# A nanobody against a Sphingomonas DUF6894 protein

Target, a DUF6894 domain-containing protein from Sphingomonas sp. BK235 (possibly one domain of it): MALRFFHLRGVDEVLDQTGCEVDGLDIVRSTALRAARDVMSGDVREGKLDLRLRIDVETQDGAVIYSLPFARAISLFKNAEAA

Starting nanobody (VHH): QVQLQESGGGLVQAGGSLRVSCAASGRTDDDLGFAWFRQAPGKEREFLAAMRDEDSLRYGDSVRGRFTISRDYAKNSVDLQLDGLRPEDTAVYYCAAALNPRSYRMSQFYQYWGQGTQVTVSS

This is the structural model for those sequences.
């Protein structure tokens, strides 16, 4: 178990000031994925999807140990005749 | 600065209903989003419901169909109606809020928290 902070970064920034205890890198990755998709879900309901954002996972000392860009958190499927 | 105060907790029989309420005071502009979480002893804090407005609602899977979140914009309060209660719903229920929230379900993204209200469901 180690204390990890899940920050929203990119063109916007929302810092996790509380952190959470996570047990291993698999949990770090799944938590970051859920956070990213939760943000995107809310944004899509407002008619926007900004893939320039990411979730950075930091230690208490500020070292980034994992970074998940929003573009890697979803799959986009488009028509073959994209504009 | 936002202050949150939960109320309405108590003891209720299994199968019963209870309404918990969250009053917000202080800086209470239109950009607040609210959520309810709960925590039982020895368990992680669990997401129950979040609301930005009547068209922007989310529910946790374990409570879908049983709990209903509603908001009174004039009073800046958020209520959670708890129906079909079971002993495993026994927990401290927390209200949370964030200015311009970017997340519905992740507790890390809520800035303001109440002290909690105890809900106890007996068999």
């Amino acid at each position: 178990m180690a204390l990890r902070f899940f920050h929203l970064r990119g063109v916007d920034e929302v810092l996790d000031q509380t952190g959470c205890e996570v047990d291993g890198l698999d949990i770090v990755r799944s938590t970051a994925l859920r956070a990213a998709r939760d943000v995107m879900s809310g944004d899509v309901r407002e008619g926007k999807l900004d893939l320039r954002l990411r979730i950075d996972v930091e230690t208490q000392d500020g070292a980034v140990i994992y970074s998940l860009p929003f573009a890697r958190a979803i799959s986009l499927f488009k028509n073959a005749e994209a504009a | 600065q936002v202050q949150l105060q939960e109320s309405g907790g108590g003891l209720v029989q299994a199968g019963g209903s209870l309404r918990v309420s969250c009053a917000a005071s202080g800086r209470t502009d239109d950009d607040l989003g609210f959520a309810w979480f709960r925590q039982a002893p020895g368990k992680e804090r669990e997401f129950l419901a979040a609301m930005r407005d009547e068209d922007s609602l989310r529910y946790g899977d374990s409570v879908r169909g049983r709990f209903t979140i509603s908001r009174d914009y004039a009073k800046n309060s958020v209520d959670l109606q708890l129906d079909g209660l079971r002993p495993e719903d026994t927990a401290v229920y927390y209200c949370a809020a964030a200015l311009n929230p970017r997340s519905y379900r992740m507790s890390q993204f809520y800035q303001y928290w109440g002290q909690g209200t105890q809900v106890t469901v007996s068999s």

The site combined a helical face of the target, including Thr31, Arg34, Ala35, Asp38, Val39, Ser41, Gly42, Asp43, Arg45 and Glu46, with neighbouring strands and loops carrying Phe6, Leu8, Asp12, Val14 and Asp16. The starting nanobody met it mostly through CDR3, while CDR2 lay near Ser41 and Arg45. Residues are numbered sequentially along each chain, not by an antibody scheme.

Every structure and outcome here was computed by a prediction model, and none was measured in a lab. Each mutant was built on, and compared with, the working design, meaning the best one up to that point.

## 1. Phe109Val

Swapping Phe109 in CDR3 for valine had a negative predicted effect. The phenylalanine had rested against the target's Val39. Valine is also hydrophobic but much shorter, so it may have failed to reach that surface. The mutant could not be placed reliably on the target, which left this explanation untested, and the starting sequence remained the working design.

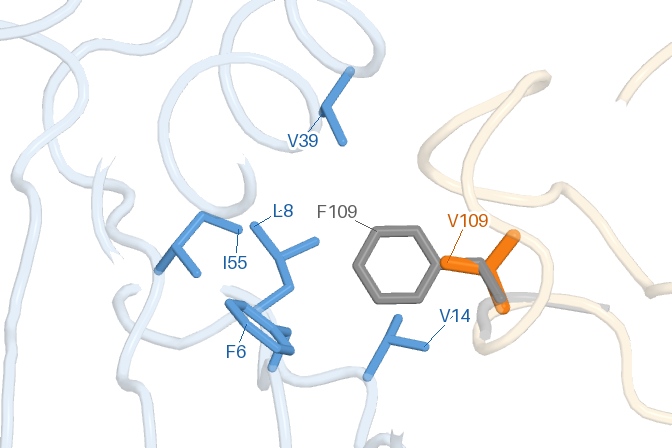
Phe109Val, laid onto the earlier design's pose near target Leu8, Val14 and Val39, with the old side chain gray, the new one orange and the target's residues blue. These views use one predicted model apiece and draw its polar contacts as dashes; a bond that most other predictions lack is treated as absent in the text.

## 2. Tyr104Arg and Met106Trp

With Tyr104Arg and Met106Trp together in CDR3, the nanobody was predicted to bind more weakly. Tyr104 had made a backbone hydrogen bond to the target's Asp38, and Met106 had lain against Ala35 on the same helix. The swaps added a positive charge and a bulky, rigid ring system to this stretch. No dependable pose emerged, and neither swap could be blamed separately. Both were dropped.

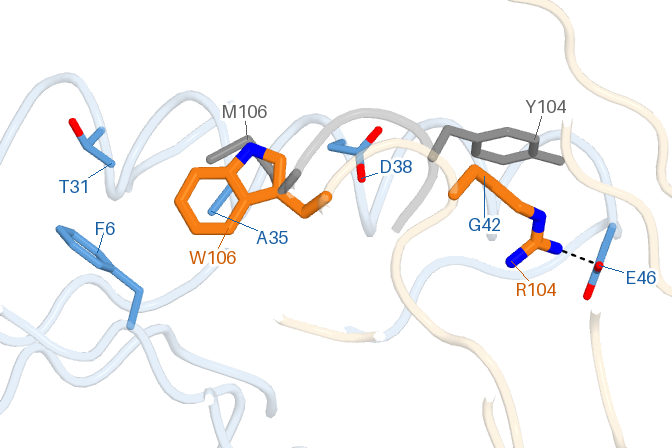
Tyr104Arg and Met106Trp, with target Thr31, Ala35, Asp38, Gly42 and Glu46.

## 3. Ser56Glu and Met106Gln

The predicted effect of pairing Ser56Glu in CDR2 with Met106Gln in CDR3 was strongly negative. Ser56 had only grazed the target's Arg45, while Met106 had covered Ala35. Glutamine is about as long as methionine but ends in a polar amide, plausibly a poor match for an alanine surface, and glutamate added negative charge near an acidic helix. Either could have hurt, and the pose was too uncertain to say. Neither was kept.

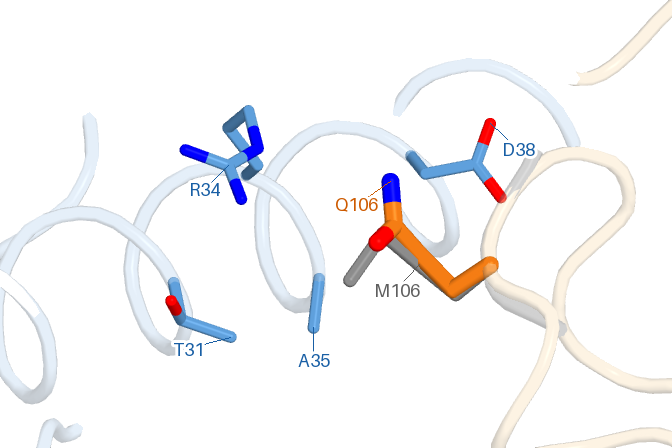
Met106Gln beside target Thr31, Arg34, Ala35 and Asp38.

## 4. Arg102Tyr

Arg102Tyr, in CDR3, was predicted to bind about as tightly as the working design. The arginine had packed against the target's Leu8 and formed salt bridges with Asp12 and Asp43. Tyrosine gave up those bridges, but hydrogen-bonded to the backbone of Phe6 and settled among Leu8, Val14, Val39 and Ile55.

The pose shifted as well. The binder's Arg105 gained a salt bridge with Asp38 and its Phe109 reached Phe6, while its Gln108 left Asp16 and its Arg64 approached the like-charged Arg45. These gains and losses seem to have roughly cancelled, and Arg102 stayed.

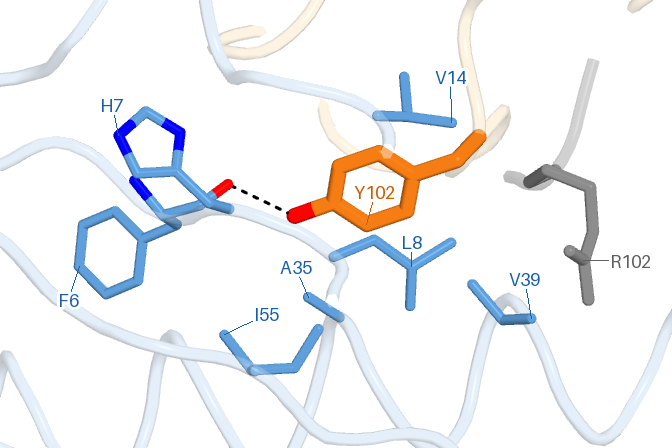
Arg102Tyr among target Phe6, Leu8, Val14, Val39 and Ile55.

## 5. Gln108Phe

When Gln108 in CDR3 became phenylalanine, the nanobody was predicted to bind more tightly. Glutamine had leaned only on the target's Asp16. The ring kept that contact and extended to Phe6, Thr31 and Ala35, spanning the space between strand and helix. Covering this largely nonpolar patch with a broad hydrophobic side chain probably explained the gain. The mutant became the working design.

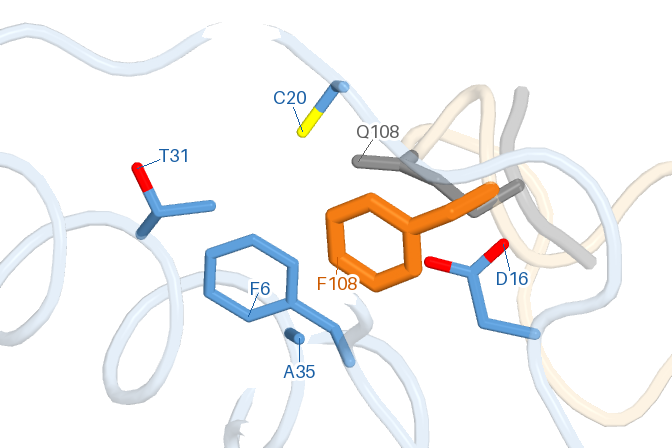
Gln108Phe with target Phe6, Asp16, Thr31 and Ala35.

## 6. Phe108Ile

Replacing the new Phe108 with isoleucine had a negative predicted effect. Isoleucine still touched the target's Phe6 and Asp16 but no longer reached Thr31 and Ala35 on the helix. The binder's Met106 picked up a contact with Asp38, which did not make up the difference. Hydrophobic character alone was apparently not enough without the ring's reach, and Phe108 was retained.

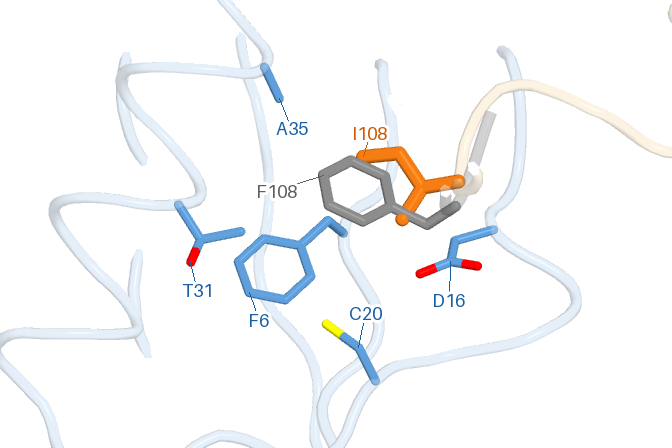
Phe108Ile with target Phe6, Asp16, Thr31 and Ala35.

## 7. Arg58Lys

The CDR2 mutant Arg58Lys was predicted to bind more weakly. In the working design, Arg58 packed against the target's Arg45 despite their shared charge, as the flat ends of two arginines can. Lysine remained close to that positive charge but lost the packing, so it may have kept the repulsion without the compensation. A new contact between the binder's Arg102 and Val39 did not offset this, and arginine stayed at position 58.

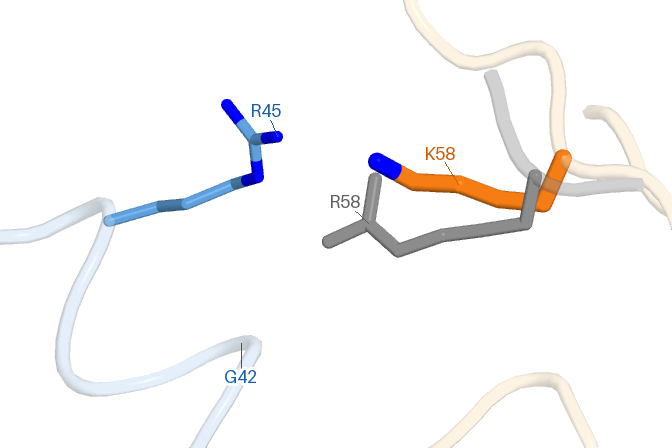
Arg58Lys near target Gly42 and Arg45.

## 8. Tyr104Gly and Phe108Leu

Combining Tyr104Gly with Phe108Leu in CDR3 gave a strongly negative predicted effect. Tyr104 had bonded to the target's Asp38 through its backbone, and Phe108 had spanned Phe6, Asp16, Thr31 and Ala35. Glycine can make the same backbone bond but may have loosened the loop, while leucine offers less surface than a ring. The model found no convincing placement, and the two effects could not be separated. The pair was discarded.

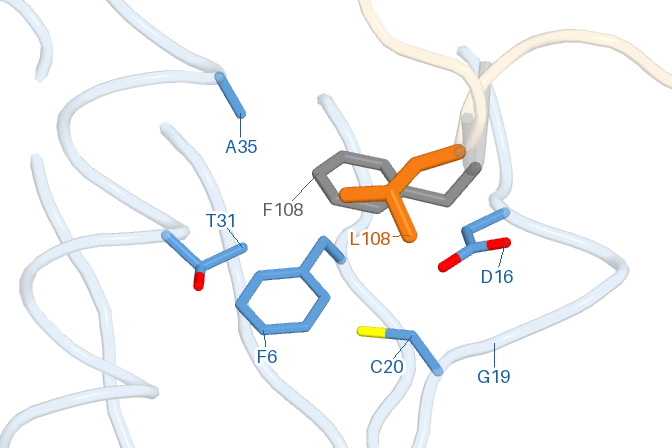
Phe108Leu with target Phe6, Asp16, Thr31 and Ala35.

## 9. Arg105Met and Phe108Ser

A mutant carrying both Arg105Met and Phe108Ser in CDR3 was predicted to bind much more weakly. Arg105 had engaged the target's Asp38 through a backbone hydrogen bond, packing and a salt bridge, the last of which methionine cannot form. Serine put a small polar group where the ring had covered a nonpolar patch. That loss would fit the result with Ile108, but no trustworthy pose was obtained and neither swap was tested alone. The working design was unchanged.

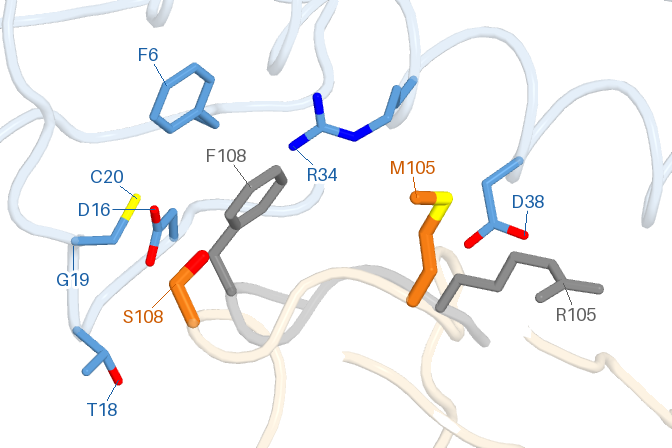
Arg105Met and Phe108Ser, with target Phe6, Asp16, Arg34 and Asp38.

## 10. Arg105Ser

For Arg105Ser in CDR3, the predicted effect was positive. Serine lost the arginine's salt bridge and packing with the target's Asp38, but kept the backbone hydrogen bond and added another to that residue through its side chain.

The binder's Arg58 also changed partners, leaving the like-charged Arg45 to form a salt bridge with Asp38 and a hydrogen bond with Ser41. Its Met106 gained packing on Asp38 too. The smaller residue may have freed the aspartate for a better arrangement of neighbours. Ser105 joined Phe108 in the working design.

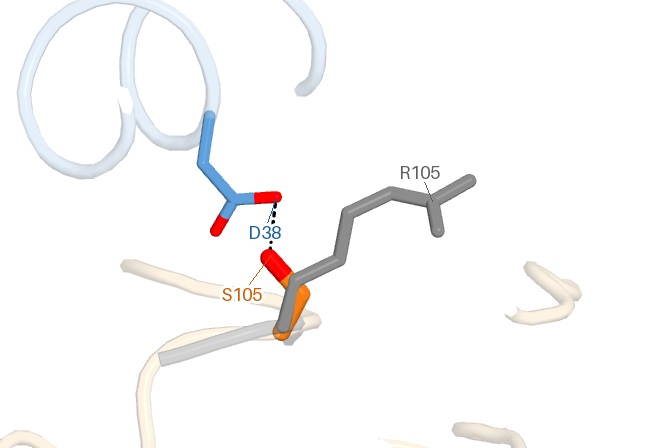
Arg105Ser beside target Asp38.

## 11. Met106Leu

The CDR3 swap Met106Leu was predicted to make the nanobody bind much more weakly. Methionine had stretched along the target's Arg34, Ala35 and Asp38, whereas leucine touched only Arg34 and Ala35. A branched side chain may follow this helix less well than a slender, flexible one, although the lost contact seemed small for so large a drop. Met106 was kept.

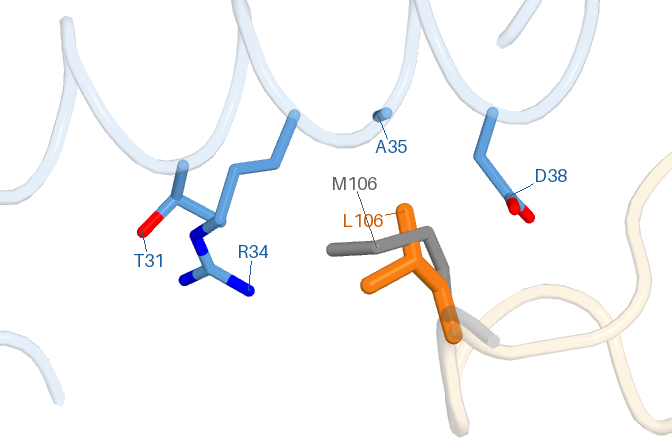
Met106Leu against target Arg34, Ala35 and Asp38.

## 12. Met106Phe

Phenylalanine at the same position, Met106Phe, had a negative predicted effect. The ring packed against the target's Arg34, Ala35 and Asp38 just as methionine had, so the contacts did not explain the result. A rigid ring may simply have fitted the helix surface less closely. The working design again kept methionine.

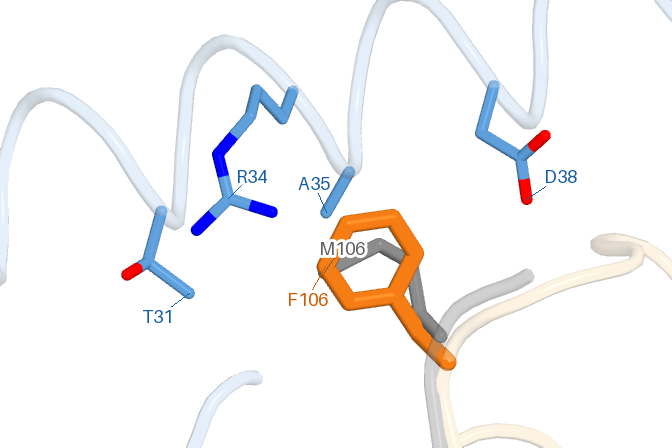
Met106Phe against target Arg34, Ala35 and Asp38.

## 13. Phe109Tyr

The predicted effect of Phe109Tyr in CDR3 was essentially neutral. By this point Phe109 sat against the target's Leu8, Val14 and Val39. Tyrosine kept Val14, exchanged the other contacts for packing on Phe6, and hydrogen-bonded to the Phe6 backbone. The new polar bond apparently balanced the hydrophobic contact given up. With no clear gain, Phe109 remained.

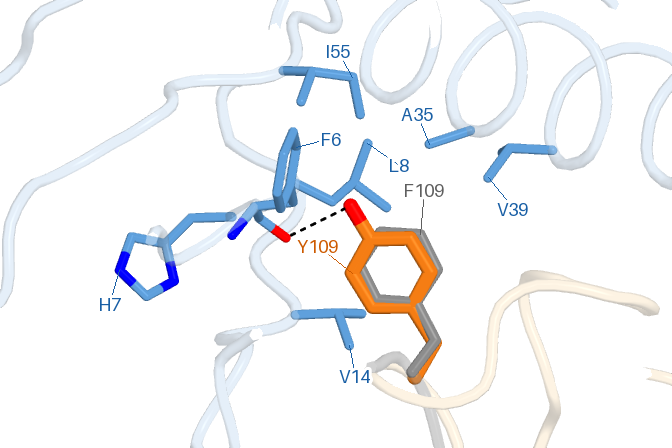
Phe109Tyr among target Phe6, Leu8, Val14 and Val39.

## 14. Met106Asp

With Met106Asp in CDR3, the nanobody was predicted to bind far more weakly. Methionine had supplied nonpolar packing along the target's Arg34, Ala35 and Asp38. Aspartate is short and charged, so it would be expected to cover that surface poorly and to repel Asp38. This stayed an inference because the mutant had no well-defined pose, and the swap was rejected.

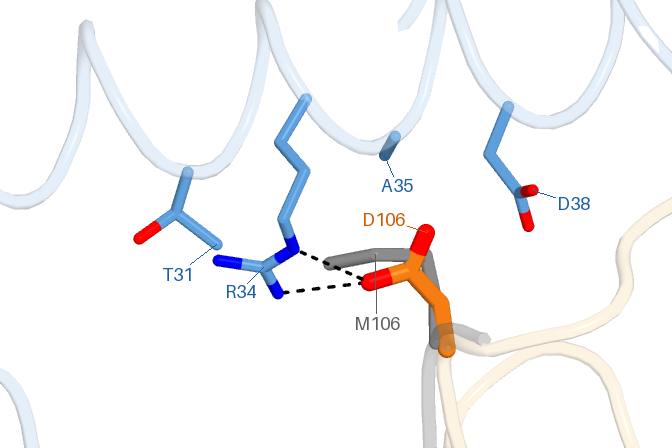
Met106Asp near target Arg34, Ala35 and Asp38.

## 15. Leu32Tyr and Ser56Arg

Leu32Tyr in CDR1 and Ser56Arg in CDR2 together had a positive predicted effect. Position 32 made no lasting contact with the target as either leucine or tyrosine. Ser56 had also lacked a steady partner, but the longer, positively charged arginine formed a salt bridge with the target's Glu46. That bridge was the most visible explanation, though no mutant separated it from a possible indirect effect of Tyr32. Both swaps entered the working design.

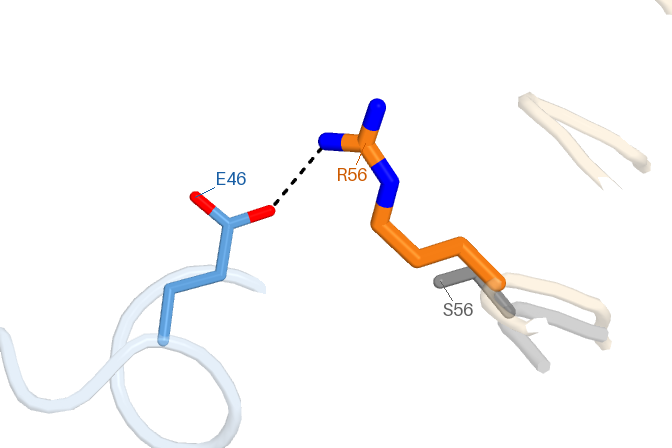
Ser56Arg beside target Glu46.

## 16. Ser105Gly

Ser105Gly, in CDR3, was predicted to bind more weakly. Glycine preserved the backbone hydrogen bond to the target's Asp38 but lost the one from the serine side chain. Elsewhere, the binder's Arg56 went from a salt bridge with Glu46 to simple packing, its Arg102 left Leu8 and Val14 for Val39, and its Asn100 touched Val14.

Smallness alone therefore seemed insufficient at position 105. The hydroxyl probably mattered, and glycine may also have made the loop more mobile. Ser105 stayed.

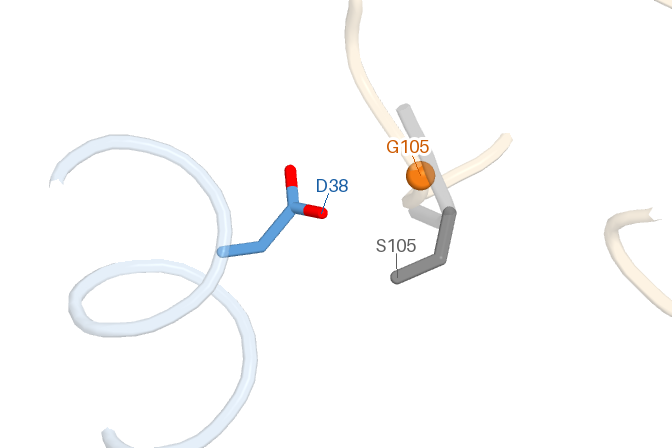
Ser105Gly beside target Asp38.

## 17. Gln111Ser

Shortening Gln111 in CDR3 to serine had a negative predicted effect. Glutamine had only brushed the target's Val14, and serine made no consistent contact. So marginal a loss did not clearly account for the outcome, and an effect on the loop's shape was possible. The swap was not adopted.

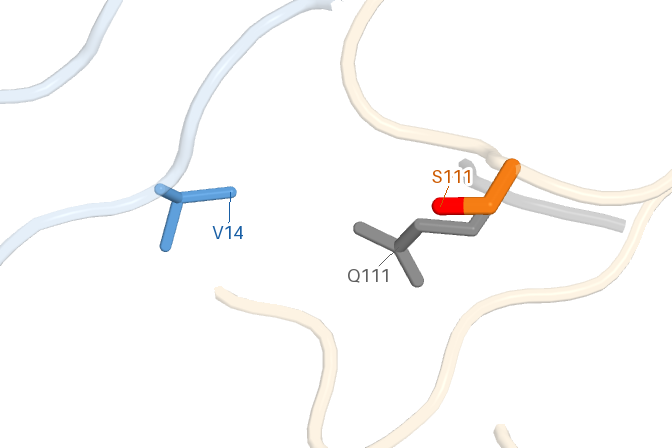
Gln111Ser near target Val14.

## The final design

The best design overall was mutant 15, which differed from the start by Leu32Tyr, Ser56Arg, Arg105Ser and Gln108Phe. It was predicted to bind much more tightly than the starting nanobody, with moderate confidence in the modelled interface.

Final sequence: QVQLQESGGGLVQAGGSLRVSCAASGRTDDDYGFAWFRQAPGKEREFLAAMRDEDRLRYGDSVRGRFTISRDYAKNSVDLQLDGLRPEDTAVYYCAAALNPRSYSMSFFYQYWGQGTQVTVSS

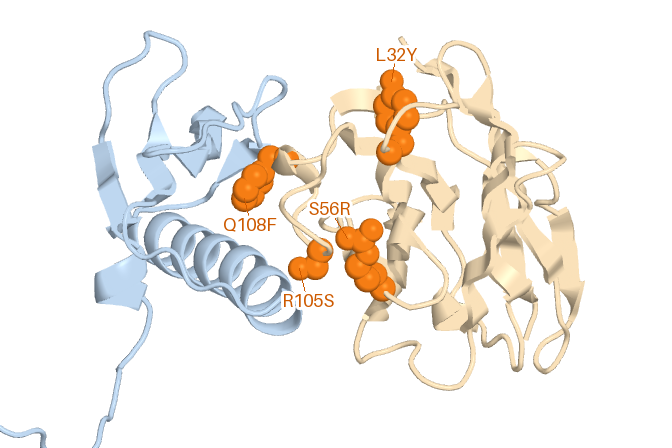
The whole final complex, with the target pale blue, the binder pale orange and the side chains that differ from the start as orange spheres.

## What this target wants from a binder

The predictions favored a CDR3 that surrounded the target's Asp38 with hydrogen bonds, from the binder's Ser103, the Tyr104 backbone and Ser105. At position 105, a small side chain able to hydrogen-bond did better than arginine or glycine. From CDR2 they favored Arg58, which ended up paired with Asp38 and Ser41. Arg56 reached Glu46, although its benefit was seen only together with Tyr32.

Beside this polar centre, the predictions favored closely fitted hydrophobic side chains. Binder position 106 preferred flexible methionine along Arg34, Ala35 and Asp38, and position 108 preferred a phenylalanine reaching from Phe6 and Asp16 to Thr31 and Ala35. Position 109 did best with an aromatic ring by Val14, either phenylalanine or tyrosine. Position 102 accepted arginine, bridging Asp12 and Asp43, or tyrosine with a shifted pose.

The predictions argued against smaller aliphatic replacements for the rings at 108 and 109, branched, aromatic or acidic residues at 106, lysine at 58 and serine at 111. Even conservative swaps were often predicted to weaken binding, which suggested that this site depended on side-chain shape and reach as well as on charge.